User: How can a small helical binder grip a site made of strand edges and glycine-rich loops, where much of the surface is polar backbone? The target is AIR synthase from Synechococcus, possibly just one domain of it.

Target sequence: MARHAPFRITPQAAAELSRQAALTSRPGVASLELQPGRCQSRVLIIRAGVVVGEPMARTDGMTLWARQDTANQLESMHLDHHHDLRGGGFILRGPKDVQFCTCGVAFSRPSGDAGPGQ

Starting 72-residue minibinder: SKEMIKELRKLLKEYLDASSGEFRYYIRRIANLLKQGVSPESLKEILINTFGIDAEEAEAIVKAFEKEAKKQ

Backbone model:
């Protein structure tokens, strides 16, 4: 079985995380956490300047931290960021078999407990 | 639901320019986020850090929805 791709962030997301983290006592770091939503969904919480868990991804001076179970749930996904006149913010993206909420920060995996094909 | 969206529009008209496309976009993102049932603290964090809403406005939105949620 092929392994899932690691979690990634786009340059736009890295730039915004960097901006937010620079306003904290810990520039260059951010943590990602998941909270339960409705219907087995998970909601992403992004905390710039916070270190929780283990390093999950590194890009252009940013290190993303997450607990292992969070990192496992985020496999093959990436964090993007958009800003325009119609609003913006961080957007979580990933493979087509994951159902993403139009809020941009929540998702559910098909057969939530089954995981990818072993 | 329609009731949740109606209340959100009412709240956001007091804090955002209701005539802009930004207003409609934020309404949709926030309404869908509220359907997830996140904690008030998480909602505030997402409104500020993820959606870029001003902290004072985000706090007002959270308090209003906490009050509505408790009323049933």
């Amino acid at each position: 079985m092929a392994r899932h791709a690691p979690f990634r962030i786009t340059p736009q997301a890295a730039a915004e995380l960097s901006r937010q983290a620079a306003l904290t006592s810990r520039p260059g770091v951010a943590s990602l956490e998941l909270q339960p939503g409705r219907c087995q969904s998970r909601v992403l919480i992004i905390r710039a300047g916070v270190v929780v868990g283990e390093p999950m991804a590194r890009t252009d001076g940013m290190t993303l931290w997450a607990r292992q179970d969070t990192a496992n749930q985020l496999e093959s996904m990436h964090l993007d960021h958009h800003h325009d006149l119609r609003g913006g913010g961080f957007i979580l993206r990933g493979p087509k078999d994951v159902q993403f909420c139009t809020c941009g920060v929540a998702f559910s995996r098909p057969s939530g407990d089954a995981g990818p094909g072993q | 639901s329609k009731e949740m969206i109606k209340e959100l529009r009412k709240l956001l008209k007091e804090y955002l320019d209701a005539s802009s496309g930004e207003f409609r976009y934020y309404i949709r993102r926030i309404a869908n986020l509220l359907k997830q049932g996140v904690s008030p603290e998480s909602l505030k964090e997402i409104l500020i850090n993820t959606f870029g809403i001003d902290a004072e406005e985000a706090e007002a939105i959270v308090k209003a929805f906490e009050k509505e949620a408790k009323k049933q």

Expert: Backbone covered by a binder loses its water and needs new hydrogen-bond partners, while nonpolar patches need side chains of matching shape. All structures and outcomes here are computed predictions about the interface, not measurements. Each design mutates the binder and is compared with the template, the best design so far.

User: What does Gln36Leu/Asn49Tyr do?

Expert: Predicted binding is much weaker, and the binder cannot be placed reliably. In the template, Gln36 on helix 2 hydrogen-bonds to the backbone of target Arg38 through both main chain and side chain, while Asn49 on helix 3 bonds through its backbone to target Gln20. Leucine has no polar tip, a plausible cost, though the mutations are not separated.

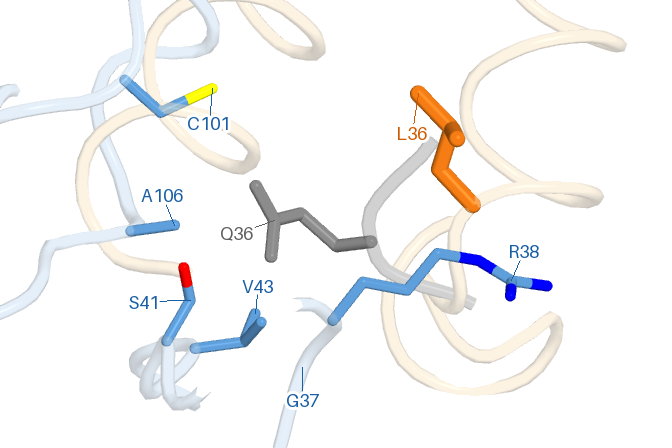
Gln36Leu laid onto the earlier pose near target Arg38 and Val43, with the old side chain gray, the new one orange and target residues blue. These views use one predicted model apiece and draw its polar contacts as dashes; the text counts only contacts that most of the models share.

User: And Leu33Arg/Val38Leu/Ser39Lys/Asn49Gln?

Expert: This is expected to hurt badly, leaving no trustworthy pose. Binder Leu33 lies against target Cys103, and binder Val38 against target Val43. Adding charge or bulk at these nonpolar contacts may disrupt them, but the changes at 39 and 49 could also contribute.

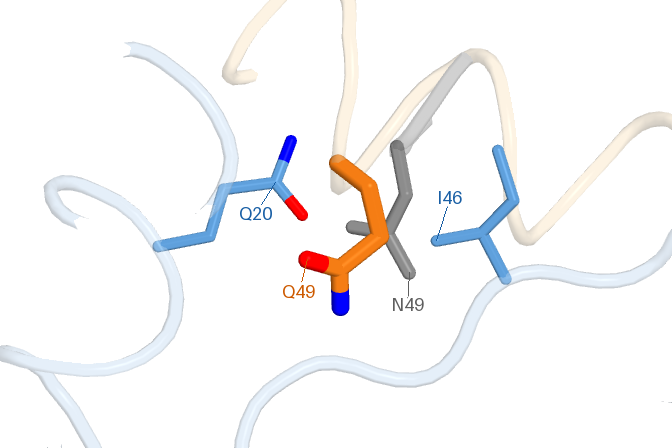
Asn49Gln laid onto the earlier pose, with target Gln20 and Ile46.

User: What about Asn32His?

Expert: It is predicted to be beneficial and becomes the template. Asn32, on helix 2, hydrogen-bonds to target Thr102 and rests on target Cys103. Histidine gives up that bond but packs against both residues, suggesting that a flat ring covering this loop is worth more than the small amide's bond.

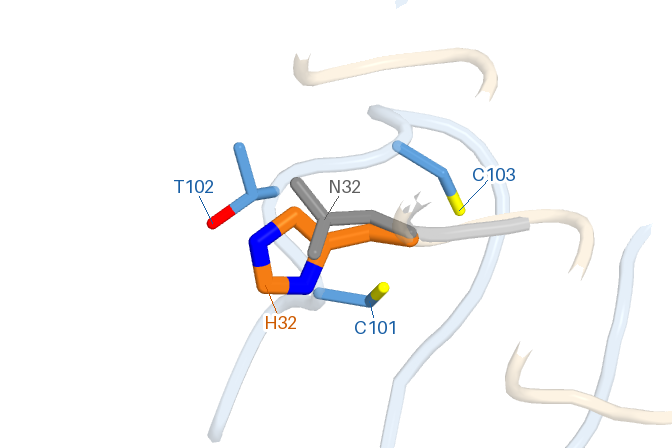
Asn32His beside target Cys101, Thr102 and Cys103.

User: How does Tyr25Asn/Ala55Glu fare?

Expert: Predicted affinity increases, so both mutations carry forward. Tyr25 on helix 2 leans on target His82 in the template, whereas Asn25 has no consistent partner. Position 55, on helix 4, is away from the target either way. The contacts do not explain the gain.

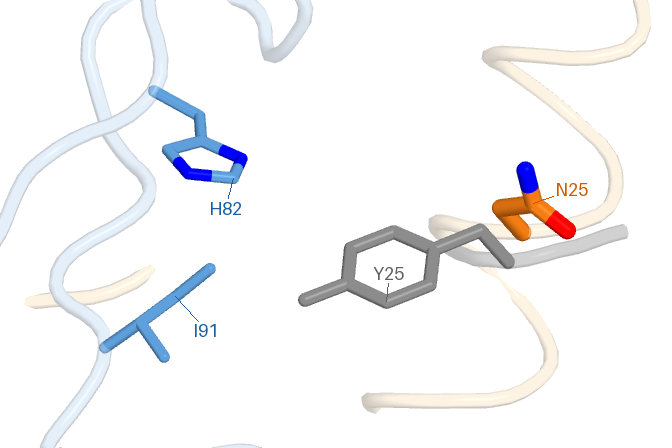
Tyr25Asn with target His82 and Ile91.

User: What happens with Glu22Ser?

Expert: The calculation strongly disfavors it and finds no dependable binding arrangement. Glu22, early in helix 2, only grazes target Asp84 and Leu85, too little contact to account for such a loss.

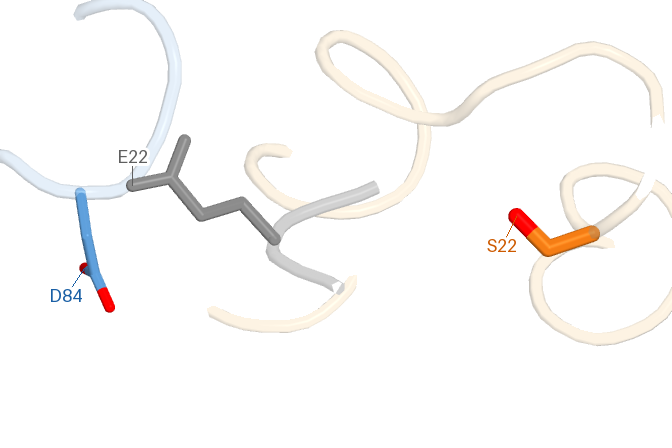
Glu22Ser laid onto the earlier pose near target Asp84.

User: And Tyr26Val/Arg28Tyr/Arg29Tyr/Ile46Phe?

Expert: Predicted affinity falls sharply, and the pose becomes uncertain. Binder Arg29 hydrogen-bonds to the backbones of target Phe90 and Cys103, a bridge that tyrosine probably cannot copy. Binder Arg28 rests on target Thr102 and binder Ile46 on target Ile45, so several contacts are at risk together.

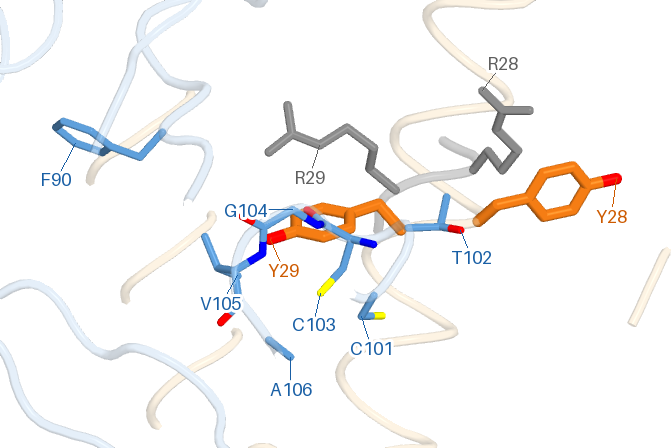
Arg29Tyr and Arg28Tyr laid onto the earlier pose, with target Phe90 and Cys101 through Ala106.

User: What comes of Leu33Ile/Ser39Thr/Glu45Tyr/Phe51Leu?

Expert: The set is predicted to be highly deleterious, with no credible placement. Glu45 on helix 3 forms a salt bridge with target Arg47, which uncharged tyrosine cannot keep. Binder Leu33 and Phe51 touch the target only lightly, but their replacements may matter too.

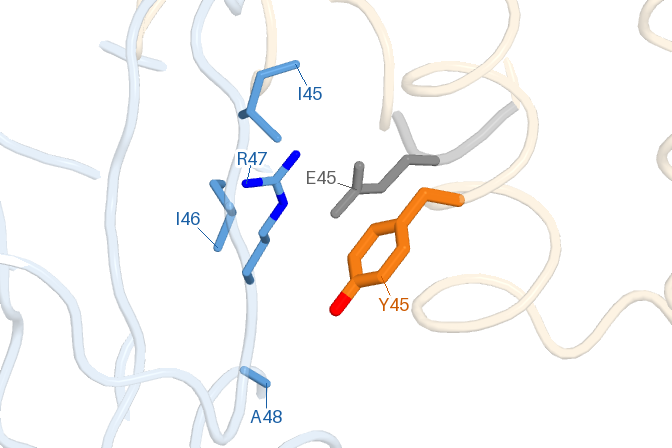
Glu45Tyr laid onto the earlier pose near target Ile45 and Arg47.

User: What about Phe51Leu alone?

Expert: Predicted binding is far weaker, again without a reliable pose, so this mutation is damaging by itself. Phe51, on helix 3, just brushes target Arg86, Gly88, Gly89 and Cys103. Its ring may fill space or support the binder's helices in a way those light contacts understate.

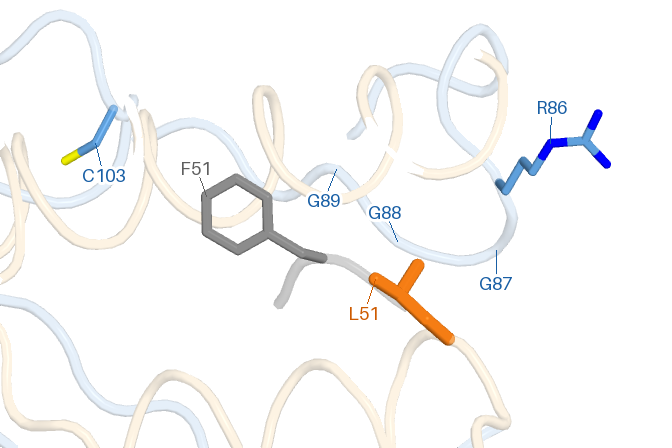
Phe51Leu laid onto the earlier pose, with target Arg86 through Gly89 and Cys103.

User: How about Gln36Glu?

Expert: It is expected to hurt. Glutamate retains glutamine's modelled hydrogen bonds to target Arg38 and Ser41 and its packing on target Val43 and Ala106, while binder Arg29 loses touch with target Ile91. With local contacts unchanged, one inference is that a partly buried charge suits this spot less than a neutral amide.

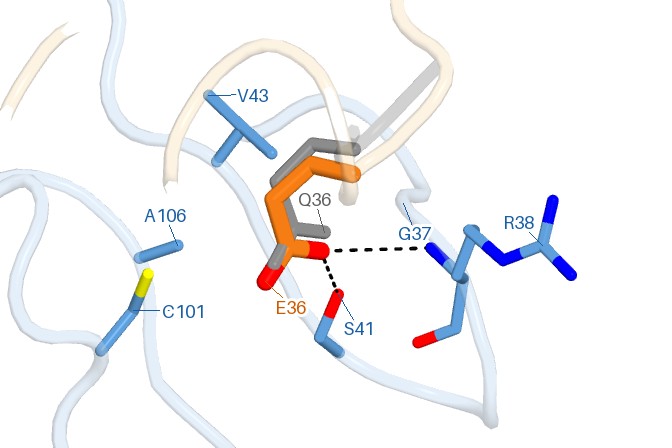
Gln36Glu among target Arg38, Ser41, Val43 and Ala106.

User: And Asn49Phe?

Expert: This is predicted to be neutral, so the template stays. The hydrogen bond to target Gln20 uses the binder's backbone and survives the swap. The ring adds packing on that glutamine without a clear benefit.

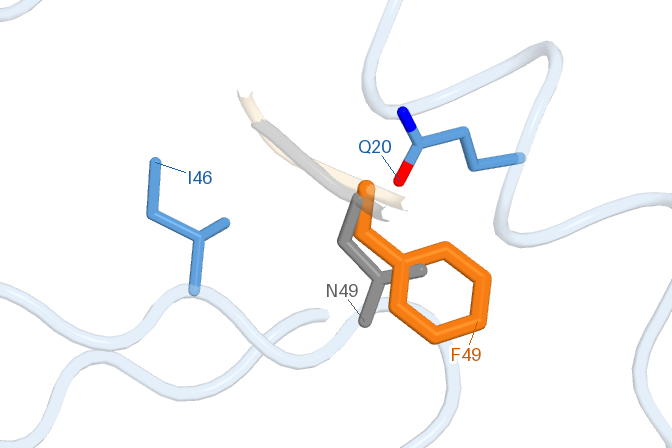
Asn49Phe beside target Gln20 and Ile46.

User: What does Glu22Asp/Glu45Gln/Ile46Val/Phe51Met do?

Expert: Predicted affinity decreases greatly, and no pose can be trusted. The swaps look conservative, yet Gln45 lacks the charge that pairs with target Arg47, Val46 offers less surface to target Ile45, and Met51 has no ring. Asp22 also shortens a sensitive side chain. Their shares are unknown.

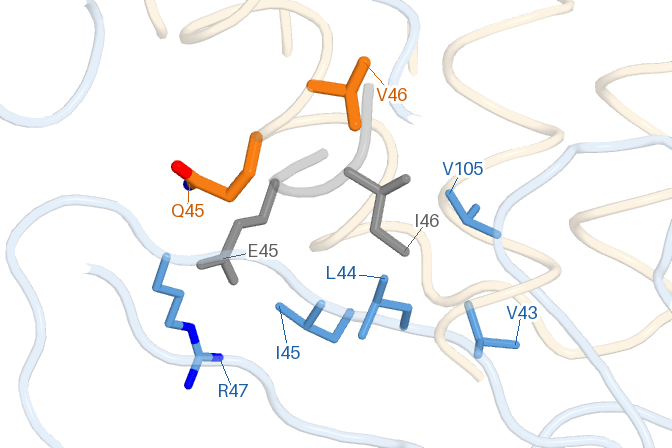
Glu45Gln and Ile46Val laid onto the earlier pose near target Val43, Ile45 and Arg47.

User: And Ser19Ile/Ile27Phe/Gln36Lys/Thr50Asp?

Expert: These are heavily disfavored by the calculation, with the binder's position unresolved. Lys36 brings charge to the glutamine's site by target Arg38. Binder Thr50 pairs its backbone with target Gly89 and Phe90 and packs on the latter, a setting that may suit aspartate poorly. Binder positions 19 and 27 have no regular target contact.

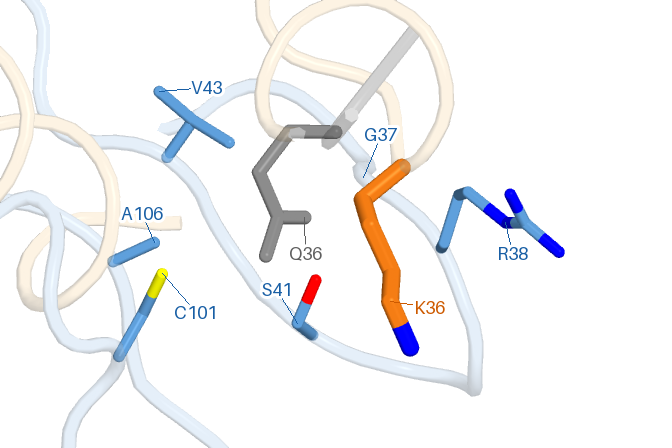
Gln36Lys laid onto the earlier pose near target Arg38, Ser41 and Val43.

User: What about Glu22Lys/Tyr26His?

Expert: The pair is expected to hurt substantially and gives no convincing pose. Binder Glu22 only skims target Asp84 and Leu85, and binder Tyr26 has no lasting target partner, so the contacts leave the cause open.

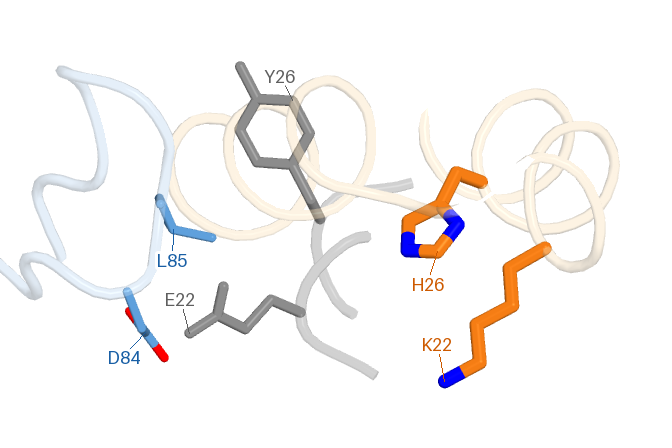
Glu22Lys and Tyr26His laid onto the earlier pose, with target Asp84 and Leu85.

User: How does Tyr26Ala/Ser42Ala/Phe51Met/Ala60Gly fare?

Expert: Predicted binding is much weaker, and the binder adopts a different pose. Ala42 lacks the serine's hydrogen bond to target Gln35, and Met51 no longer reaches the target. Positions 26 and 60 have no steady contact before or after, though trimming them might loosen the binder's fold.

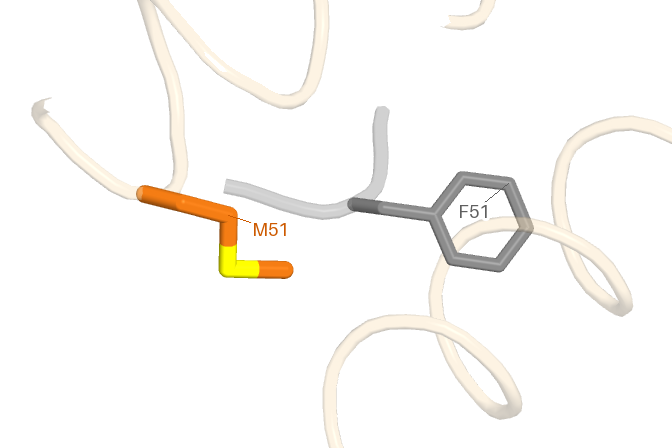
Phe51Met, with the old binder laid onto the new pose and no target residue near enough to draw.

User: And Asn49Thr/Phe51Met?

Expert: The calculation strongly disfavors this pair. Thr49 keeps the backbone bond to target Gln20. Met51 still brushes the target's glycine-rich loop but misses target Cys103, which binder Leu33 now packs against, and binder Arg29 leaves target Ile91. Since position 49 tolerates phenylalanine and 51 rejects leucine, the missing ring is the likelier cause.

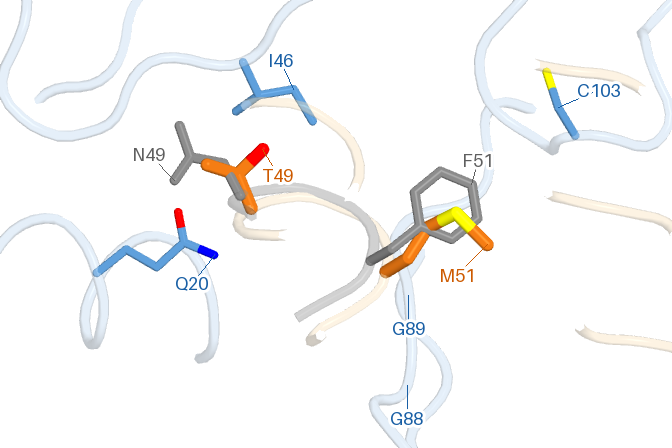
Asn49Thr and Phe51Met with target Gln20, Gly88, Gly89 and Cys103.

User: What happens with Ala18Pro/Gly21Pro/Glu22Lys/Glu57Ala?

Expert: Predicted affinity increases, making this the new template. Where Glu22 only grazed the target, Lys22 pairs backbone to backbone with target Leu85 and lies on target Gly87. Pro21 lightly touches target Leu85 and Arg86; positions 18 and 57 stay clear.

Elsewhere, binder Asn25 and Tyr26 gain hydrogen bonds to the backbones of target Arg86 and Gly88, and binder Phe51 packs on target Val105, although binder Arg29 loses target Ile91. The prolines may stiffen the start of helix 2 and seat it along the loop, but no mutation is isolated. Lys22 fared poorly alongside His26, so its context seems to matter.

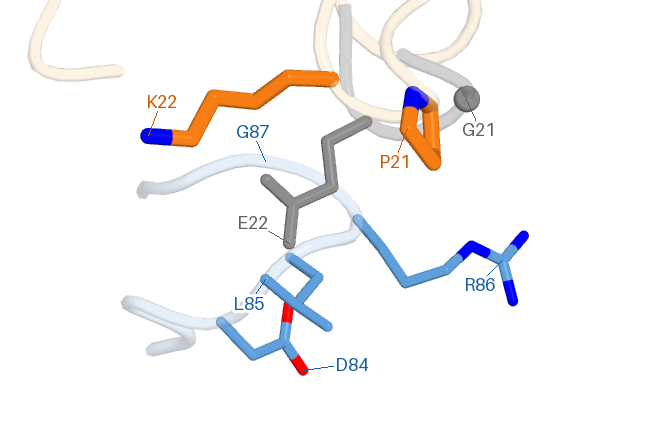
Glu22Lys and Gly21Pro beside target Asp84, Leu85, Arg86 and Gly87.

User: And Lys22Thr/Phe51Trp?

Expert: This is predicted to be strongly deleterious. Thr22 keeps the lysine's contacts and adds a side-chain bond to the backbone of target Leu85. However, Trp51 retains only target Cys103, losing target Val105, and binder Arg29 loses its bonds to target Phe90 and Cys103. The larger ring may displace the arginine, though threonine could share responsibility.

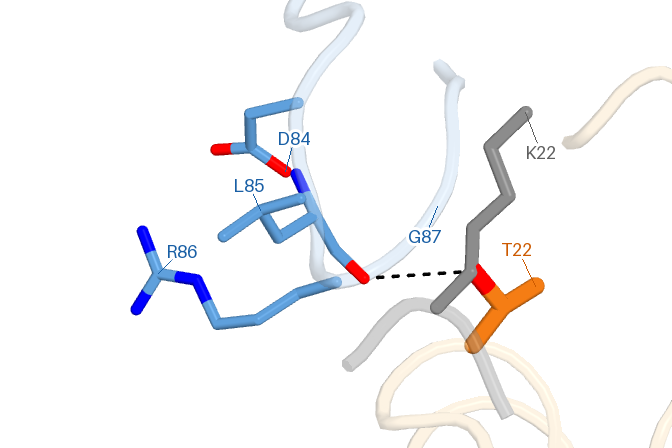
Lys22Thr beside target Asp84, Leu85, Arg86 and Gly87.

User: Which design is best overall?

Expert: The one carrying Ala18Pro/Gly21Pro/Glu22Lys/Tyr25Asn/Asn32His/Ala55Glu/Glu57Ala. Its predicted binding is far stronger than the starting design's, and its interface is modelled with confidence.

Final sequence: SKEMIKELRKLLKEYLDPSSPKFRNYIRRIAHLLKQGVSPESLKEILINTFGIDEEAAEAIVKAFEKEAKKQ

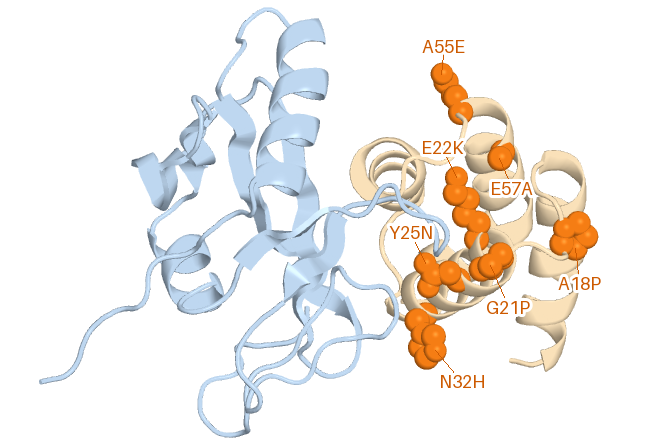
The whole final complex, target pale blue and binder pale orange, with side chains that differ from the start as orange spheres.

User: What does this target want from a binder?

Expert: The predictions favor hydrogen bonds to its exposed backbone, backed by closely fitted packing. On helix 2, Lys22, Asn25 and Tyr26 follow the target loop from Leu85 to Gly88, in a design with prolines at 18 and 21. Binder Arg29 bridges target Phe90 and Cys103, a histidine ring at 32 covers target Cys101 to Cys103, and neutral Gln36 meets target Arg38 and Ser41.

Further along, binder Val38 and Ile46 give nonpolar cover to target Val43 and Ile45. Binder Ser42 bonds to target Gln35, acidic Glu45 pairs with target Arg47, and Thr50 aligns with target Phe90. Phenylalanine at 51 sits against target Cys103 and Val105, while position 49, bonding through its backbone, accepts either asparagine or phenylalanine.

The clearest things to avoid, each disfavored alone, are leucine at 51, glutamate at 36 and serine at 22. Methionine or tryptophan at 51 and replacements at 26, 29, 45 and 46 also fare poorly in the predictions, but only in combinations, so those warnings are less certain.